Interviewer: A methionine sits on a helix of our target, an antibiotic biosynthesis monooxygenase from an Anaerolineales bacterium, offering a flexible, greasy contact.

The target sequence: MKNKHGGNVSATTIKRIGTMTAQPDKGDELAAFAREIIMPALQMAEGCLSCELLRSQSDPNTIMIIEHWTSEAHHQASVKHIRPEDIQRVMGLLAGAPAGDYYHSLTLFQADHAE

The starting 94-residue minibinder: MLSPKEFKEELGEFLFKGILMYVKFSNLPVTEEEIENIVEDSGNDLKIIYEFLAEKLKKKGFDEAMLESLKKFLEEVKKEFIKEQYEKYLKEKQ

Predicted complex (target, then binder):
């Protein structure tokens, strides 16, 4: 179902879409790090409403995390839930700096309920 | 073994990459240019780098736990660089 207020879909919450690309042959390690370290930290973080970890089919060294936050500030503060030594360790897995942006939702469609 | 000049240059690059990664990981309000400048101007001094970054983050309302995370991260980055240099030295002696 589409939002009735076409011009007012960006209320008080925000989406973060971030990507990380591993060095050659480090994709499994990066995916495991994201699953075991990043996702639990986001789950503990104040203001995290939902989160999905994705892995690119065309480039298995690339992951994406689609996050829904109460605010940008809540997302920014979430890094404190990851140990500094784990943040340093991911430096050794990445081909470059993480990338990402914030998005306001314009519309959402969900299919019929299963059963 | 790296000369003193080469050691300083490589440590600076390692610190720059680490800080940029940390900033981009959580989208902190610090520009790449600001990171480059503070690493260079500080002479790679972690205390000076931390004080600059912490001041910017405090002004944006980040709390003490966040500042402590940043401080410990900077320490981990430098520690890793030094470890890598020592391991290179040991391999060269073999």
């Amino acid at each position: 179902m589409k939002n009735k207020h076409g011009g007012n879909v960006s209320a008080t919450t925000i989406k973060r879409i971030g990507t990380m690309t591993a060095q050659p042959d480090k994709g499994d390690e990066l995916a495991a790090f994201a699953r075991e370290i990043i996702m639990p930290a986001l789950q503990m973080a104040e203001g995290c409403l939902s989160c999905e970890l994705l892995r690119s089919q065309s480039d298995p060294n690339t992951i994406m995390i689609i996050e829904h936050w109460t605010s940008e500030a809540h997302h920014q503060a979430s890094v404190k839930h990851i140990r500094p030594e784990d943040i340093q360790r991911v430096m050794g897995l990445l081909a470059g700096a993480p990338a990402g942006d914030y998005y306001h939702s314009l519309t959402l469609f969900q299919a019929d309920h299963a059963e | 073994m790296l000369s003193p000049k080469e050691f300083k240059e490589e440590l600076g690059e390692f610190l720059f990459k680490g800080i940029l990664m940390y900033v981009k990981f959580s989208n902190l309000p610090v520009t790449e240019e600001e990171i480059e400048n503070i690493v260079e101007d500080s002479g790679n001094d972690l205390k000076i780098i931390y004080e600059f970054l912490a001041e910017k983050l405090k002004k944006k309302g980040f709390d003490e736990a966040m500042l402590e995370s940043l401080k410990k991260f900077l320490e981990e980055v430098k520690k890793e660089f030094i470890k890598e240099q020592y391991e290179k030295y040991l391999k060269e002696k073999q």

What is our evidence?

Designer: Structures and binding changes alike are computed, not measured. Each design is compared with the reference, the best so far.

Interviewer: Your verdict on Phe14Tyr, Met66Val and Ser69Ala: help, hindrance or neither?

Designer: A predicted hindrance. Binder position 14 trades target Met91 for Gln88, while the smaller side chains at 66 and 69 lose target Val79 and Lys80.

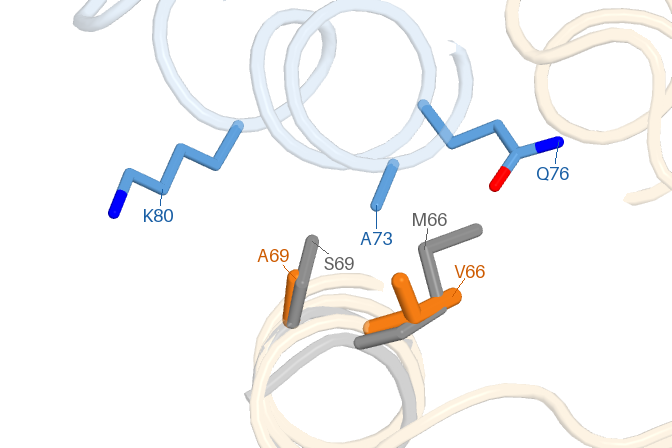
Met66Val and Ser69Ala near target Ala73, Gln76 and Lys80, with old side chains gray, new ones orange and target residues blue. In every panel, a dashed line is a polar contact in that particular model; the text counts only contacts that most of the models share.

Interviewer: Does Phe25Met with Phe73Tyr gain affinity?

Designer: Yes, predicted affinity improves, making this the reference. Binder Met25 only grazes the hydrophobic patch phenylalanine pressed against, and Tyr73 keeps target Ile87 and Gln88 but loses Met91. Binder Lys24 gains a backbone hydrogen bond to target Arg16, so perhaps the helix settles better.

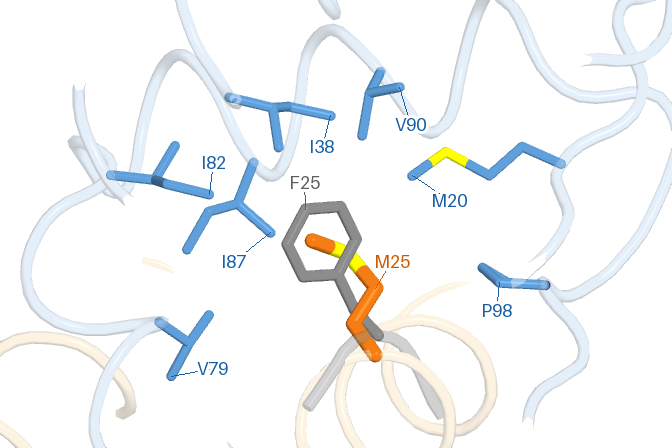
Phe25Met near target Val79, Ile82, Ile87 and Pro98.

Interviewer: Would you expect Leu20Phe with Ala65Val to loosen the hold?

Designer: Yes, the modelled hold loosens greatly. Phe20 still meets target Ala97 and Val65 leans on target Lys80, but binder Tyr22 loses target Val79. The extra bulk may disturb the fit.

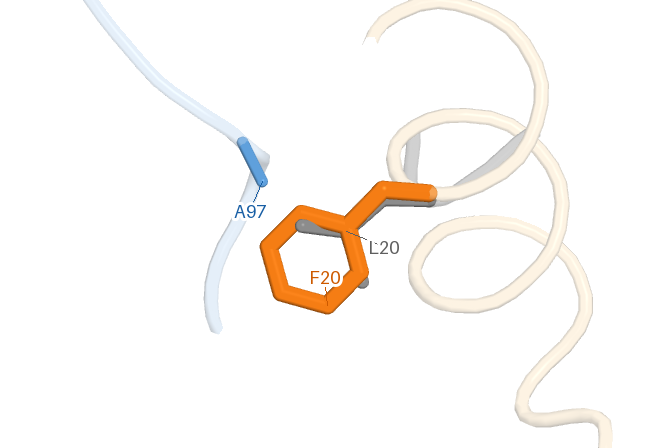
Leu20Phe beside target Ala97.

Interviewer: Is Ser69Ile with Glu80Gln an improvement?

Designer: No, a large predicted step backward. Ile69 reaches target Ala77 and Lys80, and Gln80 shifts from target Gln88 to Glu85. Binder Asp63 loses its salt bridge with target Lys80, which may contribute.

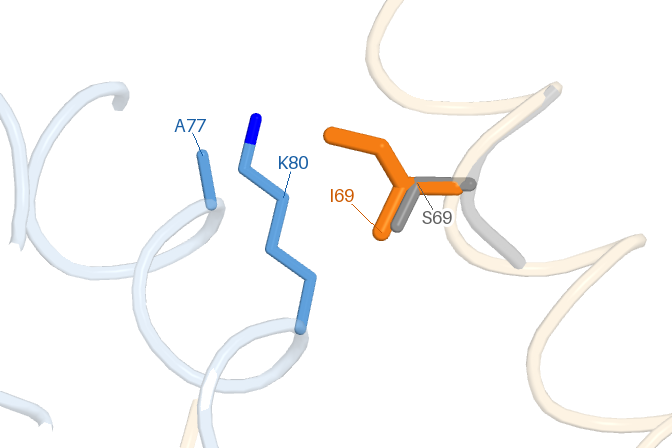
Ser69Ile beside target Ala77 and Lys80.

Interviewer: What's the binding outcome of Gly18Met, Ser26Ala and Ser69Leu?

Designer: A predicted improvement, and all three carry forward. Glycine has no side chain, whereas Met18 spans target Pro84, Ile87, Gln88 and Met91, plausibly filling a largely hydrophobic gap. Ala26 eases off target Val79, and Leu69 meets target Ala77 and Lys80. No single mutation can claim the credit.

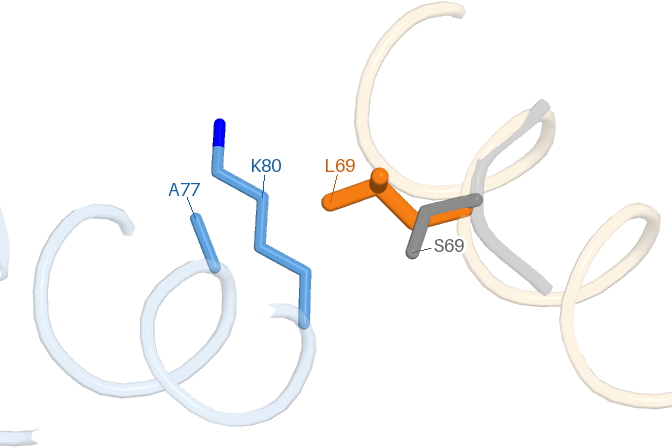
Ser69Leu beside target Ala77 and Lys80.

Interviewer: Would switching to Tyr22Trp with Glu76Gln improve our hit?

Designer: No, a predicted setback, so the reference stays. The two positions still touch target Val79 and Pro84 respectively, leaving the loss unexplained.

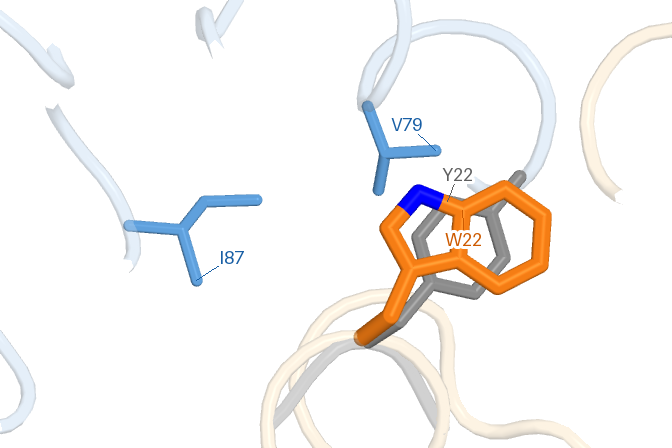
Tyr22Trp near target Val79 and Ile87.

Interviewer: Do Phe52Lys and Lys58Arg help, hinder or neither?

Designer: Neither, really, in the prediction. Both lie on the binder's third helix, without lasting target contact before or after.

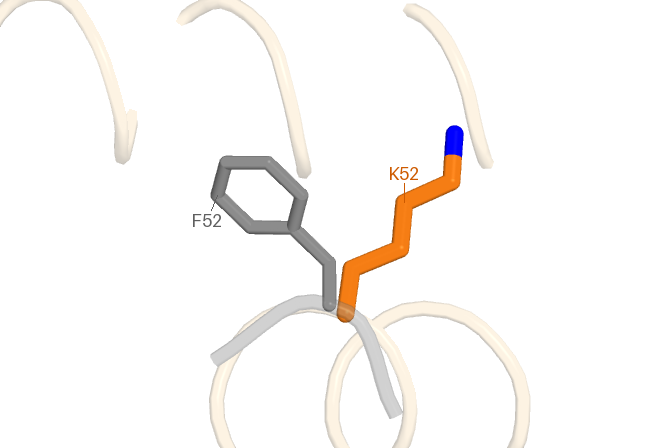
Phe52Lys, with no target residue close enough to draw.

Interviewer: Does Phe62Met with Glu84Gln raise affinity?

Designer: No, computed affinity is about unchanged. Met62, in a binder loop, only brushes target Gln76, where phenylalanine rested. Gln84 keeps the hydrogen bond to target Gln88, which apparently needs no charge.

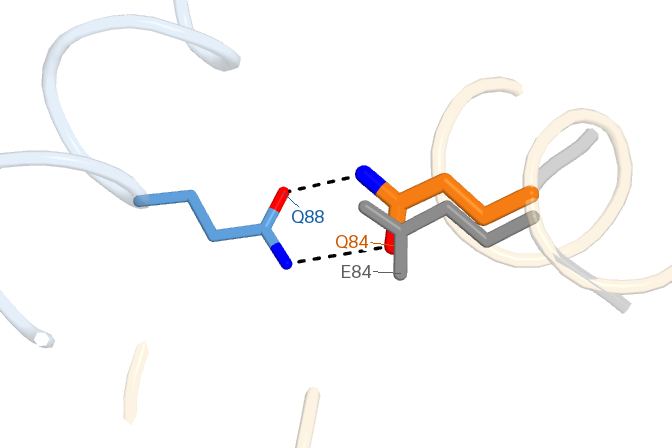
Glu84Gln beside target Gln88.

Interviewer: Would Met66Ile with Glu80Leu loosen the grip?

Designer: No, the predicted grip tightens, giving a new reference. Ile66 retains target Gln76 and Ala77. Binder Glu80 sat near target Glu85, like charge against like; leucine removes that likely repulsion and nestles against target Pro84, Glu85 and Gln88.

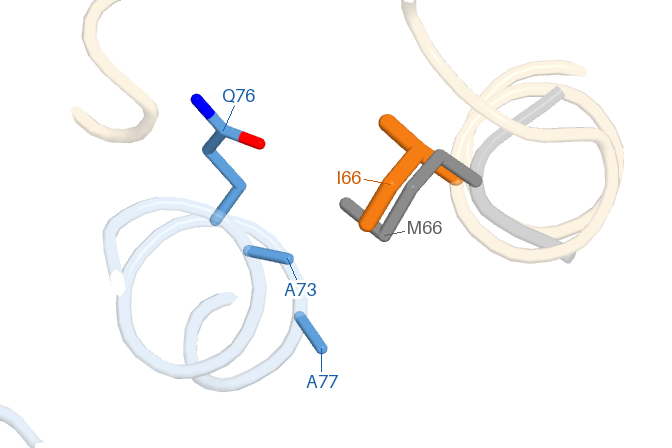
Met66Ile near target Ala73, Gln76 and Ala77.

Interviewer: Do Met18Gln, Leu20Trp and Asn27Ile improve on the reference?

Designer: No, they're a predicted step backward. Polar Gln18 bonds to the backbone of target Pro84 but loses Gln88, and Trp20 still just meets target Ala97. Ile27's side chain cannot make asparagine's hydrogen bonds to target Arg16 and the Asp101 backbone, a plausible cost.

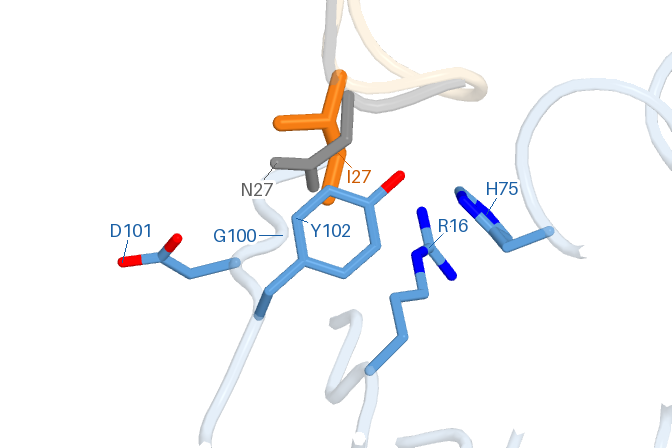
Asn27Ile near target Arg16, Asp101 and Tyr102.

Interviewer: What happens to binding with Ile66Thr and Leu80Phe?

Designer: A predicted reduction. Smaller, polar Thr66 loses target Ala77 and hardly reaches Gln76. Phe80 keeps target Glu85 and Gln88 but loses Pro84, perhaps because a rigid ring fits less snugly.

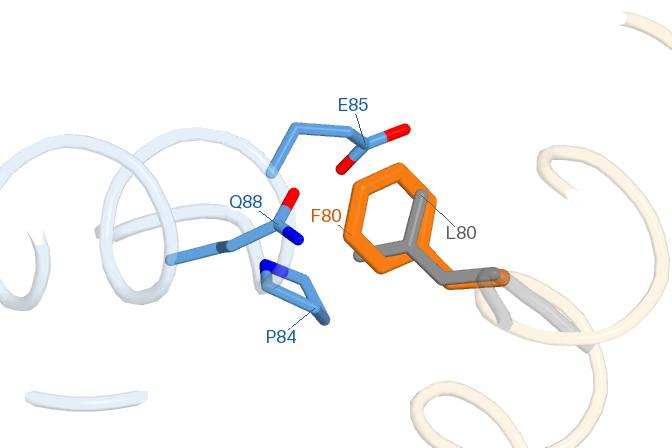
Leu80Phe near target Pro84, Glu85 and Gln88.

Interviewer: Would adopting Met18Tyr, Met25Leu and Glu84Phe improve our hit?

Designer: No, a modelled setback. Tyr18 loses target Pro84 and Gln88, and Leu25 loses target Ile87, suggesting that methionine's flexible reach suits both spots. Phe84 also forfeits the hydrogen bond to target Gln88.

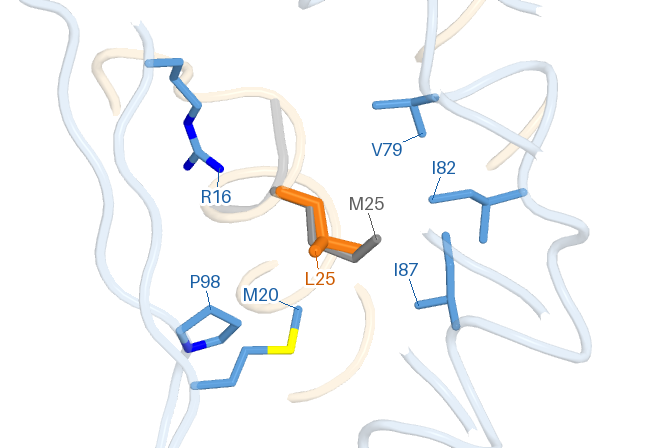
Met25Leu near target Val79, Ile82, Ile87 and Pro98.

Interviewer: Your verdict on Leu28Thr, Tyr73His and Glu84Arg?

Designer: A major predicted hindrance. Thr28 loses a faint touch on target Gln76. His73, smaller and more polar, keeps target Pro84 but not Ile87, and Arg84 drops the bond to target Gln88. Lost packing and lost bonding may both count.

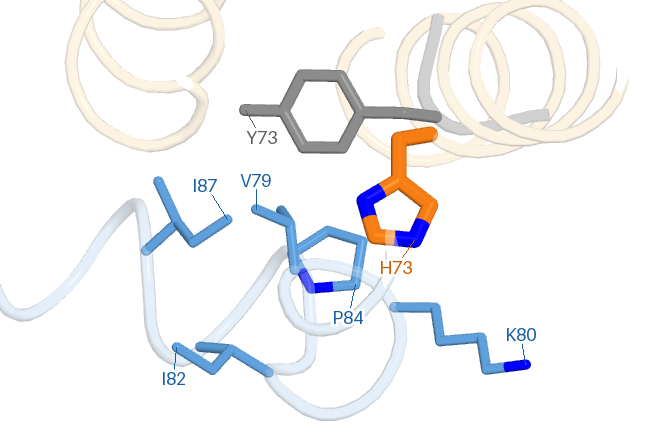
Tyr73His near target Pro84 and Ile87.

Interviewer: Does Lys17Glu with Glu76Ser gain affinity?

Designer: No, predicted affinity holds roughly level. Binder position 17 rests on target Met91 with either charge, probably through its carbon stem, and position 76 merely skims target Pro84 either way.

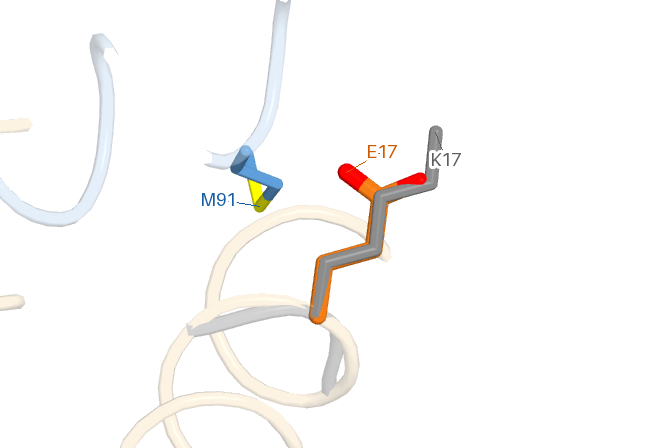
Lys17Glu beside target Met91.

Interviewer: Would Lys24Ala, Glu36Lys and Phe62Gln loosen the hold?

Designer: No, the modelled hold is much the same. Ala24 still touches target Pro98 and bonds to target Arg16, since that bond uses the binder's backbone. Position 36 stays off the interface, and Gln62 swaps packing for a hydrogen bond with target Gln76.

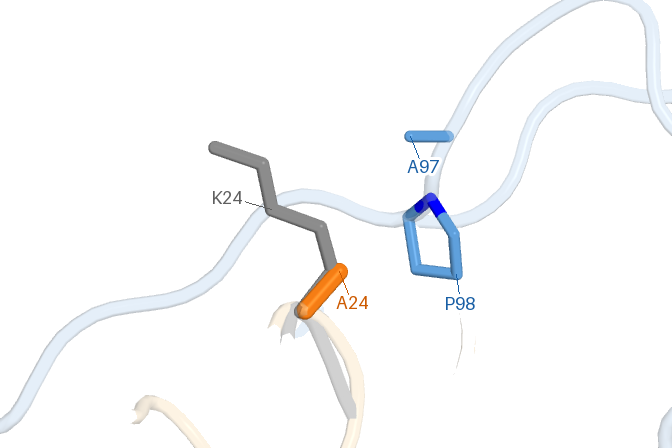
Lys24Ala near target Ala97 and Pro98.

Interviewer: Is Leu69Asn with Glu84Asp an improvement?

Designer: No, it's predicted to be on par. Asn69 loses target Ala77 but keeps Lys80, and the shorter Asp84 still bonds to target Gln88. Leucine therefore looks dispensable at 69.

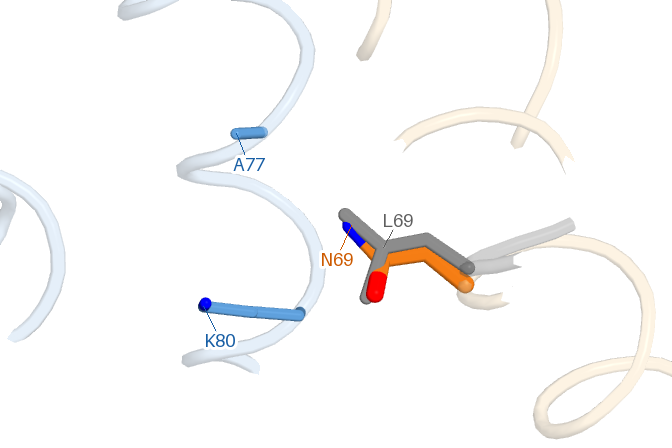
Leu69Asn near target Ala77 and Lys80.

Interviewer: What's the outcome of Asn27Ser with Phe62His?

Designer: No meaningful predicted shift. Ser27 loses the bond to target Asp101 but keeps the one to Arg16, so a small polar group may suffice. His62 hydrogen-bonds to target Gln76.

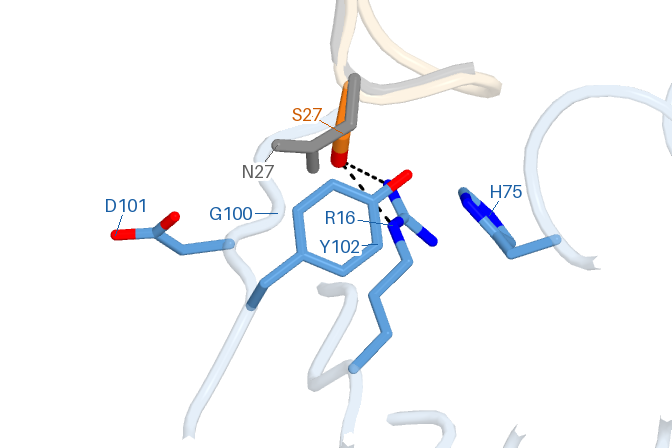
Asn27Ser near target Arg16, Asp101 and Tyr102.

Interviewer: Would swapping in Met18Thr and Asn27Met improve our hit?

Designer: No, a severe predicted setback. Short Thr18 retains only target Met91. Met27 lies along the target's strands but loses both of asparagine's hydrogen bonds, and binder Lys24 loses its bond to target Arg16. Wider packing there seems a poor substitute.

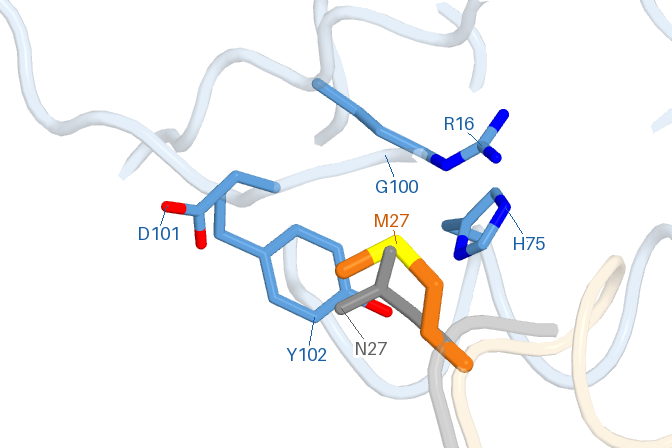
Asn27Met near target Arg16, His75, Asp101 and Tyr102.

Interviewer: Which design comes out best?

Designer: The one carrying Gly18Met, Phe25Met, Ser26Ala, Met66Ile, Ser69Leu, Phe73Tyr and Glu80Leu. It is predicted to bind far better than the start, with a confidently modelled interface.

Its sequence: MLSPKEFKEELGEFLFKMILMYVKMANLPVTEEEIENIVEDSGNDLKIIYEFLAEKLKKKGFDEAILELLKKYLEEVKKLFIKEQYEKYLKEKQ

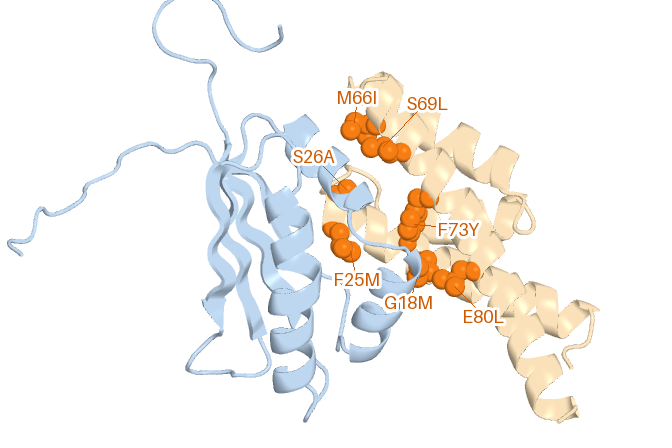
The final complex, target pale blue and binder pale orange, with side chains that differ from the start as orange spheres.

Interviewer: So what does this target want?

Designer: The mutations came in groups, so individual preferences are inferred. The predictions favor hydrophobic cover over target Pro84, Ile87 and Met91, supplied by flexible methionines at binder positions 18, 21 and 25 and tyrosine at 73. They favor isoleucine at binder 66, against target Gln76 and Ala77, and leucine at binder 80, beside target Glu85.

They also favor two polar anchors: asparagine or serine at binder 27 for target Arg16, and glutamate, glutamine or aspartate at binder 84 for target Gln88. Binder positions 17, 24 and 62 appear tolerant.

They argue against aromatic rings at binder 18, 20 and 80, threonine at 18 or 66, histidine at 73, and replacements at 27 or 84 that give up those anchoring hydrogen bonds.